Engineer: The surface this nanobody covers is a mostly helical face of a SaV-like protein from an uncultured Caudovirales phage.

The target sequence is: MSFFVKKAEPKEIKIPQRIRNLDRASLLQWFDNSIMSLGASFDKWRYHDGPIGEVDDAIIALNNIWEELQGRVDAHN

The starting nanobody is: DVQLVESGGGLVQPGGSLRLSCAASGDSFGIYMMGWYRQAPGKQRELVATIAGSGSTIYADSVKGRFTISRDNAKNTVYLQMNSLRPEDTAVYYCNAARLRANLEPISYWGQGTLVTVSS

Computed backbone of the complex, before any changes:
């Protein structure tokens, strides 16, 4: 029997150094693109037999870029 | 996969204009960050401009105010309007389509390039 246990792994940012090295404008542009990618890929998956992997890609990109943006705000202040 | 075909390059005098086009084939054009890069002989390939699916743009400082990137998602096409051309703009111009995978590794596709020569 197994039960779900609270995640014990430290909150380590899995963002590649390439992403962490992007300037602010480039990072925001990728965030913009990921927003559009999520909408388009989800519509394609739902209605047009599109690949769910594109949806996964967009969700994960959004989450990780958001974490990086938040980390920069914290460091600035 | 995405295939990209550039067109519109040529010979133009300084101060002239050219419009480059990049026709994309394949699925999901709207999820790709589109871009123009250039490579002059003996130099590294450099960013000229990028445009996200949302329409947000970034330009290299050397081309700001002279070049305009745009996209038409319904036609799967990205454009580069180049005005006030200078001899230093001479290069092969490449279209690029890129997106991030779940592991944040980029997937990137390139066109064959179109030559722009700016010369008297």
């Amino acid at each position: 029997m197994s039960f779900f246990v609270k995640k014990a792994e430290p909150k380590e940012i899995k963002i590649p150094q390439r992403i962490r090295n992007l300037d602010r404008a480039s990072l925001l542009q990728w965030f913009d693109n990921s927003i559009m990618s999520l909408g388009a890929s989800f519509d394609k998956w739902r209605y047009h037999d599109g690949p769910i992997g594109e949806v996964d890609d967009a969700i994960i990109a959004l989450n990780n870029i958001w974490e990086e943006l938040q980390g920069r705000v914290d460091a600035h202040n | 996969d995405v295939q990209l075909v550039e067109s519109g390059g040529g010979l133009v005098q300084p101060g002239g204009s050219l419009r480059l086009s990049c026709a994309a084939s394949g699925d999901s054009f709207g999820i790709y960050m589109m871009g123009w890069y250039r490579q002059a002989p003996g130099k590294q390939r450099e960013l000229v401009a990028t445009i996200a699916g949302s329409g947000s743009t970034i330009y290299a400082d050397s081309v700001k105010g002279r070049f305009t990137i745009s996209r038409d998602n319904a036609k799967n096409t990205v454009y580069l309007q180049m005005n006030s051309l200078r001899p230093e703009d001479t290069a092969v111009y490449y279209c690029n389509a890129a997106r991030l995978r779940a592991n944040l590794e980029p997937i990137s596709y390139w066109g064959q390039g179109t030559l722009v020569t700016v010369s008297s």

Analyst: That face mixes hydrophobic residues such as Trp30 with polar Gln29 and Asn33 and acidic Asp32 and Asp57. Numbering is sequential along each chain, with no antibody scheme. All structures and binding changes here are computed, not measured.

Engineer: Does p.Leu104Val in CDR3 tend to improve or spoil binding?

Analyst: It is predicted to improve it, so this variant becomes the parent sequence. Leu104 touches target Ile15, Pro16, Ala61 and Asn64 and makes a backbone hydrogen bond to Arg18, whereas valine holds no steady contact. The gain may be indirect: binder Glu105 now forms a salt bridge with target Arg18, and Arg101 replaces Ala102 in packing against target Asp57.

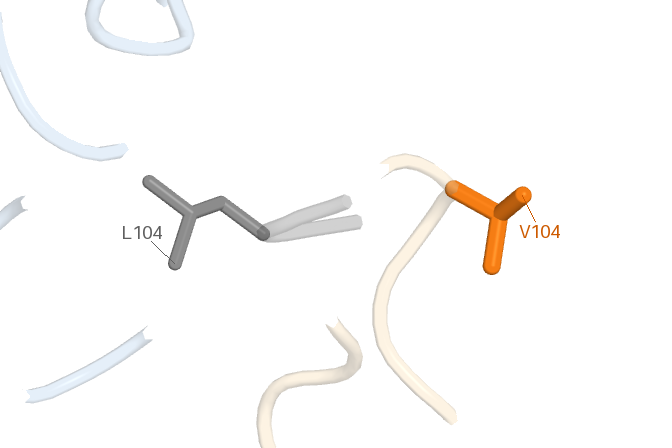
Binder p.Leu104Val, with the old binder overlaid on the new pose, old side chain gray, new orange and no target residue (blue in other close-ups) near enough to draw. Throughout, dashed lines are the polar contacts of just the one model drawn; the text counts only contacts that most of the models share.

Engineer: Do p.Met33Leu, p.Ala98Ser and p.Val104Leu together make it bind better?

Analyst: No, predicted binding is worse. In CDR1, Leu33 keeps target Gln29 and Trp30 but loses Asn33. In CDR3, Ser98 still meets target Trp30, while restoring Leu104 recovers contacts as the Glu105 salt bridge disappears. No single mutation can be blamed.

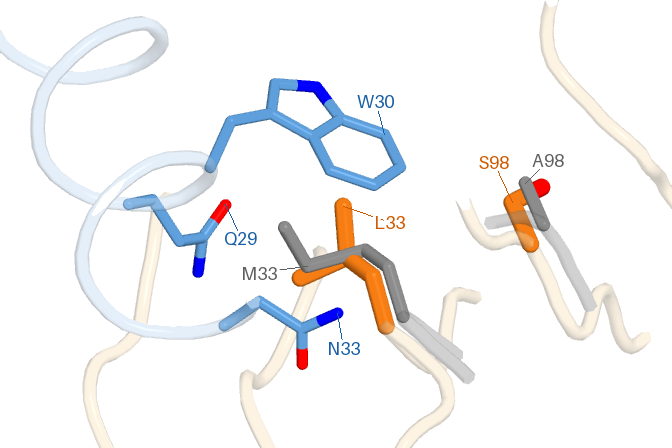
Binder p.Met33Leu and p.Ala98Ser beside target Gln29, Trp30 and Asn33.

Engineer: Does it bind better with p.Ile58Val in CDR2?

Analyst: No, worse in the model. Isoleucine covers target Ala25, Ser26 and Gln29; valine, one carbon shorter, misses Ser26. That lost packing may outweigh a new hydrogen bond from binder Ser54 to target Asp32.

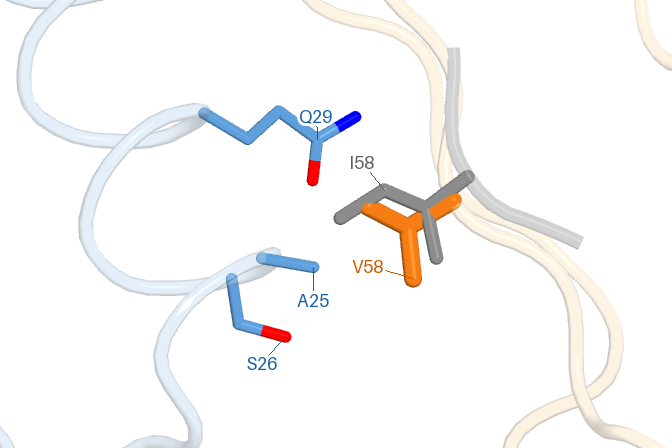
Binder p.Ile58Val beside target Ala25, Ser26 and Gln29.

Engineer: Can p.Asp27Tyr, p.Gly30Met and p.Ser54Glu be regarded as beneficial?

Analyst: No, together they are predicted to be inconsequential, and the parent sequence stays. In CDR1, Tyr27 gives up a salt bridge to target Lys44 but removes a like charge near Glu54, and Met30 adds packing on target Met36 and Ala40. The new CDR2 glutamate rests against target Asp32, acid beside acid. These effects may cancel.

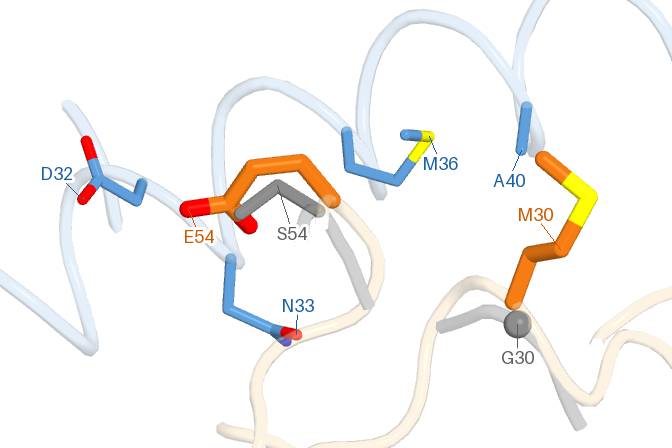
Binder p.Ser54Glu and p.Gly30Met beside target Asp32, Asn33, Met36 and Ala40.

Engineer: Does p.Arg101Leu in CDR3 gain or lose affinity?

Analyst: It loses predicted affinity. Arginine lies against target Asp57, which leucine only grazes, and binder Ala102 leaves target Ile60. Although Val104 gains contacts, a long, positive side chain probably suits this acidic spot better.

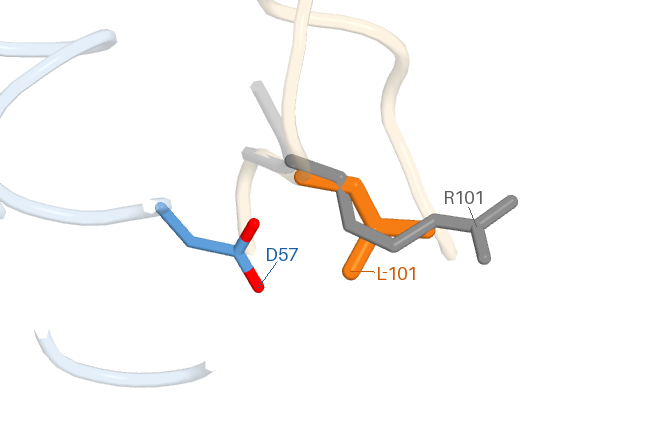
Binder p.Arg101Leu beside target Asp57.

Engineer: Do p.Ile31Leu, p.Leu100Phe and p.Pro106Ile improve or spoil binding?

Analyst: They are predicted to improve it, and all carry forward. In CDR1, Leu31 keeps its backbone hydrogen bonds to target Asn33 and Ser37 and adds packing on Glu54. In CDR3, Phe100 reaches beyond target Trp30 and Ala61 to Ile19, plausibly filling that hydrophobic patch better, while Ile106 meets Arg18 as proline did. Binder Ser28 and Val104 gain hydrogen bonds, though the Glu105 salt bridge goes. The credit belongs to the set.

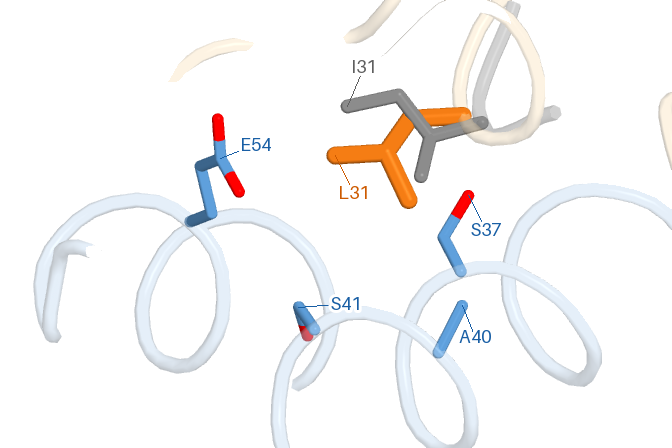
Binder p.Ile31Leu beside target Ser37, Ala40, Ser41 and Glu54.

Engineer: Do p.Ser28Pro, p.Ala52Trp and p.Ser54Gly raise binding?

Analyst: No, predicted binding is far worse, with no reliable pose to inspect. In the parent sequence, CDR1 Ser28 hydrogen-bonds to target Lys44 and Glu54, while CDR2 Ala52 and Ser54 rest on target Asn33 and Met36. Proline lacks the hydroxyl, and tryptophan may not fit.

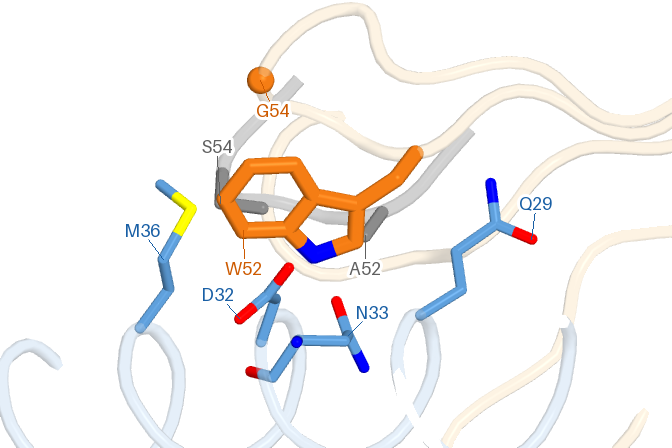
Binder p.Ala52Trp and p.Ser54Gly beside target Gln29, Asp32, Asn33 and Met36.

Engineer: Is binding better with p.Ser28Tyr, p.Ala52Ile and p.Ala98Val?

Analyst: No, far worse by prediction, and the binder cannot be placed with confidence. Each mutation enlarges a small contact residue, so crowding is plausible, including where the alanines meet target Asn33 and Trp30.

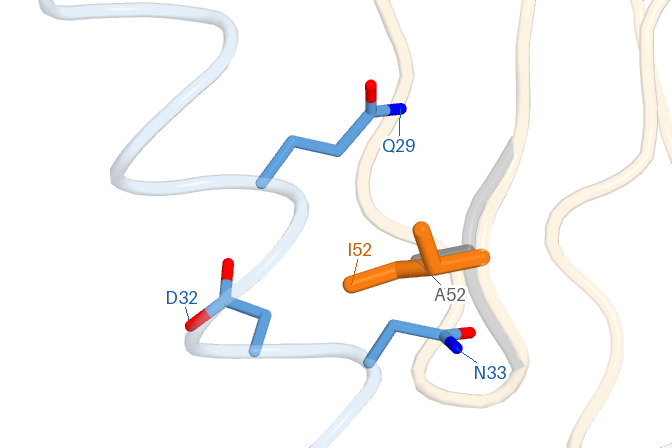
Binder p.Ala52Ile, overlaid on the earlier pose, beside target Gln29, Asp32 and Asn33.

Engineer: Are p.Tyr32His, p.Ala52Tyr and p.Ala98Ser beneficial?

Analyst: No, they are predicted to be severely detrimental, leaving the pose uncertain. CDR1 Tyr32 only brushes target Asn33, and Ser98 appeared earlier with the pose intact. That points tentatively to the ring replacing Ala52.

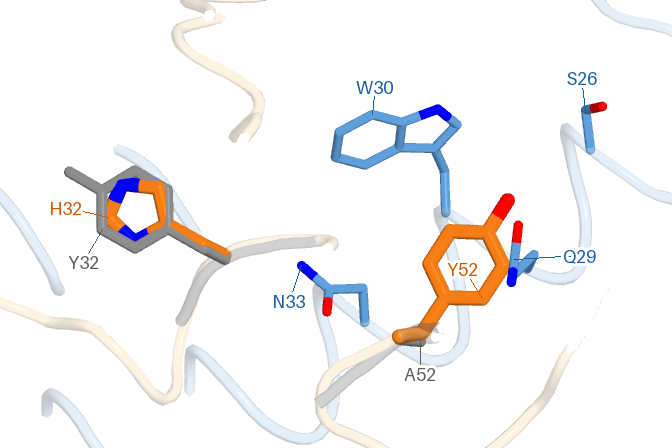
Binder p.Ala52Tyr and p.Tyr32His, overlaid on the earlier pose, beside target Ser26, Gln29, Trp30 and Asn33.

Engineer: Do p.Met33Leu, p.Ala52Thr and p.Glu105Arg gain or lose affinity?

Analyst: They lose a great deal of predicted affinity, and no dependable pose emerges. Even threonine may be too large against target Asn33. However, Leu33 also changes a packing residue, and Arg105 could put positive charge near target Arg18.

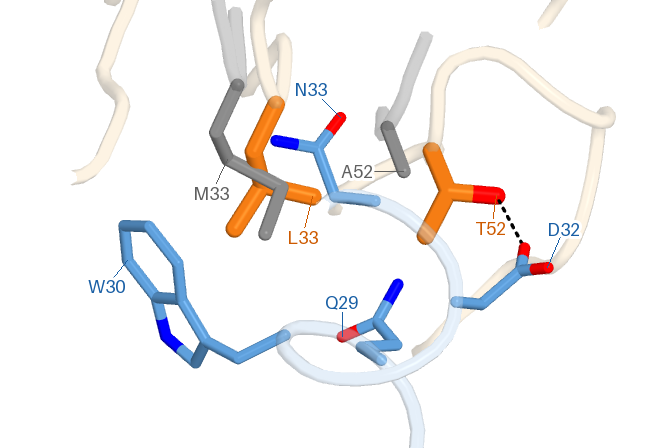
Binder p.Met33Leu and p.Ala52Thr beside target Gln29, Trp30, Asp32 and Asn33.

Engineer: Does p.Ala102Asp in CDR3 improve or spoil binding?

Analyst: It seems to do neither in the prediction, so it is not adopted. The hydrogen bond to target Asp57 comes from the backbone and survives. The added like charge may be offset by binder Asn103, which now touches target Ile60 and hydrogen-bonds to Asn64.

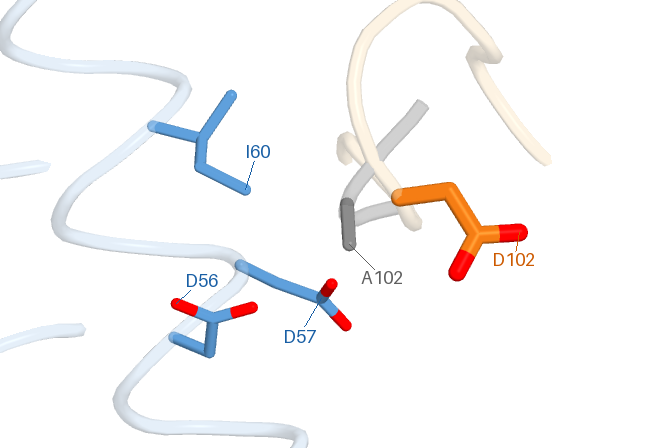
Binder p.Ala102Asp beside target Asp56, Asp57 and Ile60.

Engineer: Do p.Gly30Phe, p.Ile58Leu and p.Ala102Trp make it bind better?

Analyst: No, computed binding drops. Phe30 gains packing on target Ala40, Leu58 adds Ser26 to Ala25 and Gln29, and Trp102 keeps the backbone bond to Asp57. These contacts do not explain the decline.

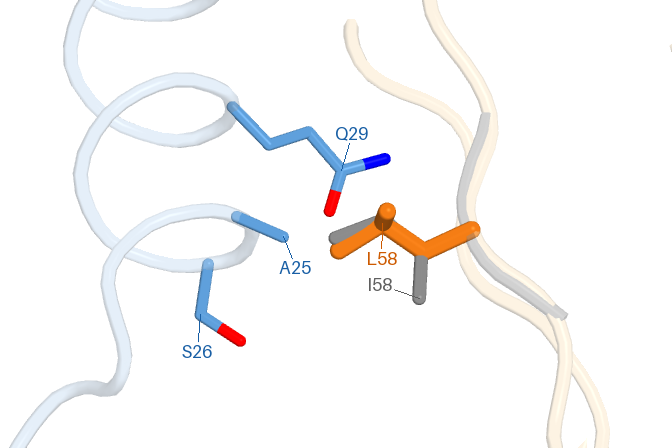
Binder p.Ile58Leu beside target Ala25, Ser26 and Gln29.

Engineer: Does it bind better with p.Met33Ile alone?

Analyst: No, it is expected to bind worse. Isoleucine still touches target Gln29, Trp30 and Asn33, but binder Leu31 and Thr50 lose backbone hydrogen bonds to target Ser37 and Gln29, despite gains elsewhere. A branched side chain may seat the loops less well than flexible methionine.

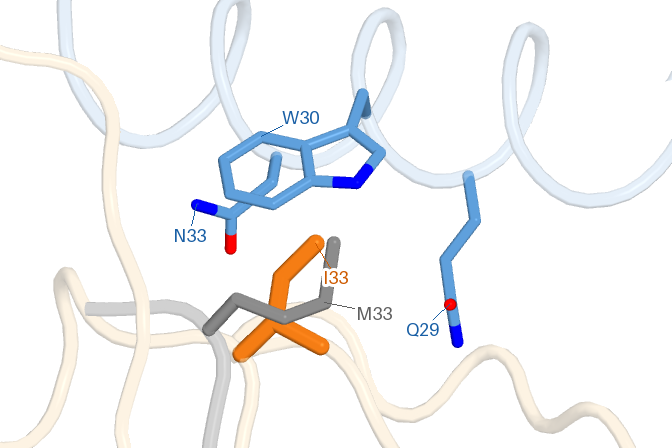
Binder p.Met33Ile beside target Gln29, Trp30 and Asn33.

Engineer: Can p.Gly30Trp, p.Thr50Tyr and p.Asn103Pro be considered beneficial?

Analyst: No, they are highly detrimental in the model, which finds no convincing pose. Gly30 and Asn103 have little target contact, whereas CDR2 Thr50 hydrogen-bonds to target Gln29 through both backbone and side chain. Tyrosine could disrupt that, though tryptophan's bulk or proline's rigidity might equally be responsible.

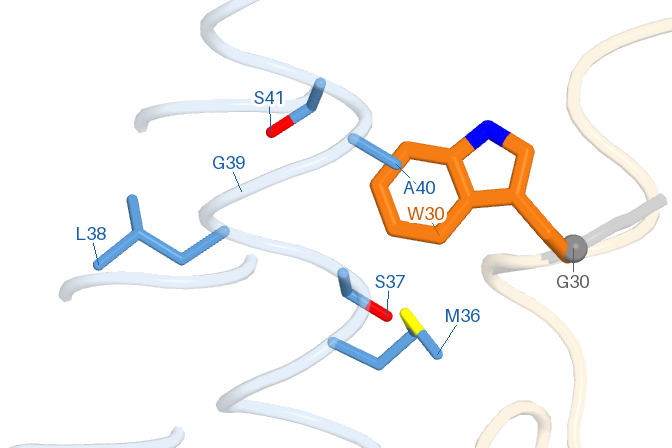
Binder p.Gly30Trp, overlaid on the earlier pose, beside target Met36 through Ser41.

Engineer: Do p.Tyr32Phe, p.Gly53Ser and p.Phe100Ile gain or lose affinity?

Analyst: They lose predicted affinity. Phe32 remains marginal, and CDR2 Ser53 adds a hydrogen bond to target Asn33. But Ile100 falls short of target Ile19, and Val104 loses its backbone bond to Arg18. Losing the ring's reach is a plausible cause, though it is not isolated.

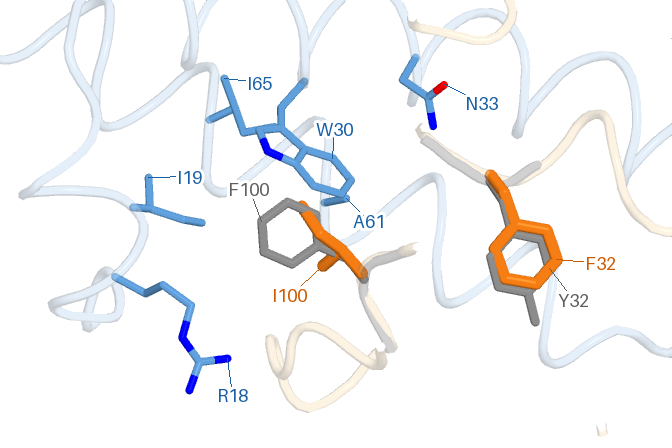
Binder p.Phe100Ile and p.Tyr32Phe beside target Arg18, Ile19, Trp30, Asn33, Ala61 and Ile65.

Engineer: Does p.Met33Val improve or spoil binding?

Analyst: It is predicted to spoil it. Valine keeps target Trp30 and Asn33 but misses Gln29, and binder Leu31 again loses its backbone bond to Ser37. As with isoleucine, branching seems a poor substitute for methionine's long, pliable chain.

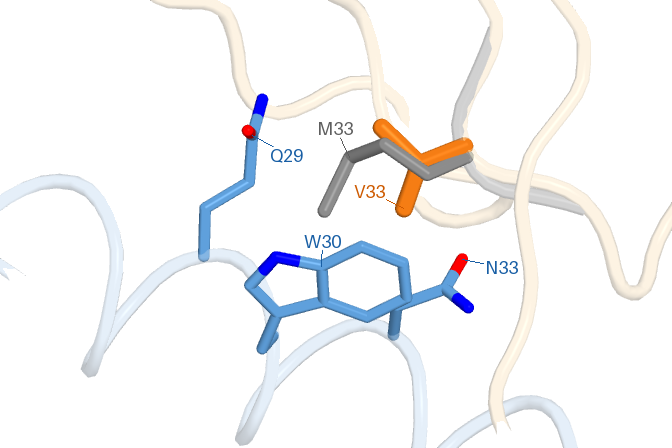
Binder p.Met33Val beside target Gln29, Trp30 and Asn33.

Engineer: Do p.Gly30Ser, p.Gly53Asn and p.Ala102Asp raise binding?

Analyst: Yes, predicted binding goes up, making this the parent sequence. Asn53 keeps glycine's backbone bond to target Asn33, adds hydrogen bonds to that residue's backbone and to Ser37, and packs against Asn33 and Met36. Ser30 only skims target Ala40, and Asp102 was neutral alone. The amide therefore looks the likeliest contributor, although it is not tested separately and binder Arg101 and Val104 also gain packing.

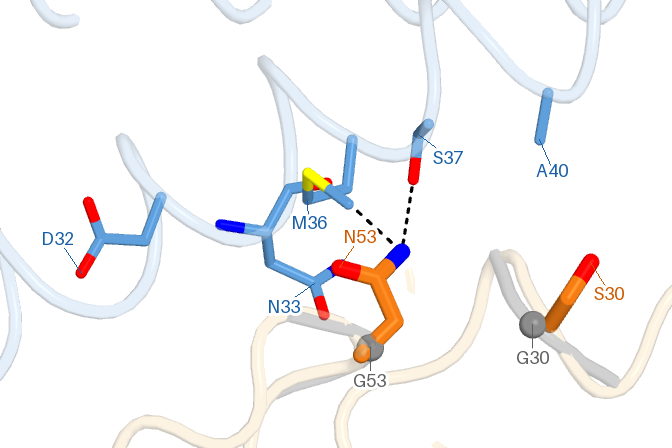
Binder p.Gly53Asn and p.Gly30Ser beside target Asp32, Asn33, Met36, Ser37 and Ala40.

Engineer: Does it bind better with p.Arg99Trp in CDR3?

Analyst: No, far worse in the prediction. Arginine forms a salt bridge with target Asp57. Tryptophan packs on target Ser37, Asp57 and Ala58 but cannot pair with the charge, and binder Arg101 and Val104 lose contacts too. Bulk apparently cannot replace that ion pair.

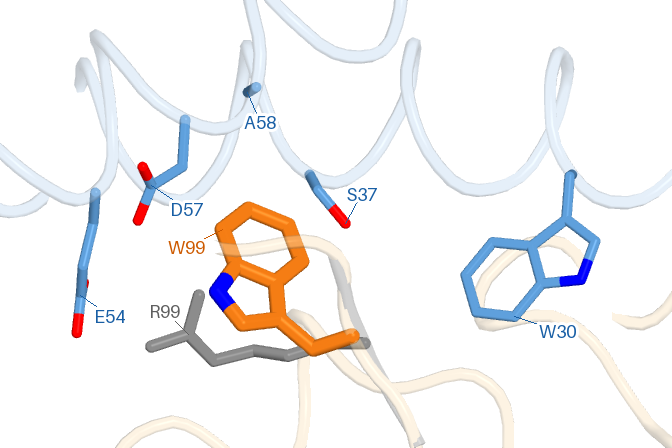
Binder p.Arg99Trp beside target Trp30, Ser37, Glu54, Asp57 and Ala58.

Engineer: Which design comes out best overall?

Analyst: The one carrying p.Gly30Ser, p.Ile31Leu, p.Gly53Asn, p.Leu100Phe, p.Ala102Asp, p.Leu104Val and p.Pro106Ile. It is predicted to bind far better than the starting nanobody, with a confidently modelled interface.

Its sequence is: DVQLVESGGGLVQPGGSLRLSCAASGDSFSLYMMGWYRQAPGKQRELVATIANSGSTIYADSVKGRFTISRDNAKNTVYLQMNSLRPEDTAVYYCNAARFRDNVEIISYWGQGTLVTVSS

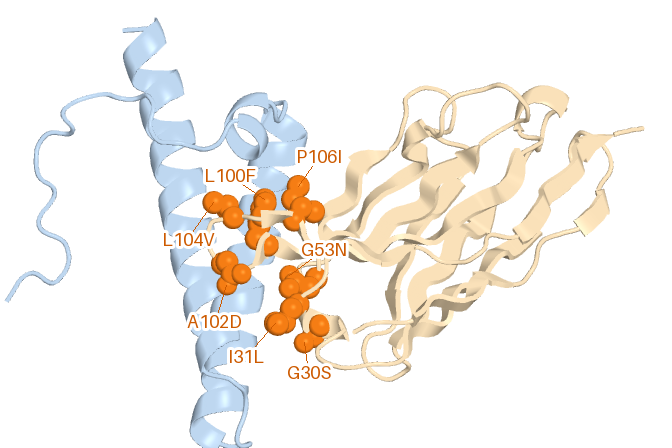
The final complex, with the target pale blue, the binder pale orange and side chains differing from the start as orange spheres.

Engineer: So what does this target want from a binder?

Analyst: The predictions favor positive charge at target Asp57, from binder Arg99 with Arg101 alongside. For packing, they favor flexible Met33 across target Gln29, Trp30 and Asn33, and Ile58 by Ala25. Valine is preferred to leucine at binder position 104. Aromatic Phe100 over target Ile19, Trp30 and Ala61 also looks favorable, though it is only tested in combinations.

The polar surface appears to suit compact hydrogen-bonding residues: binder Ser28 at target Lys44 and Glu54, Thr50 at Gln29, and Asn53 at Asn33 and Ser37, supported by the Leu31 backbone.

The predictions argue against hydrophobic replacements for those arginines, branching at binder position 33 and shortening Ile58. They also favor keeping Ala52 small, since every variant enlarging it loses a credible pose, albeit always alongside other mutations.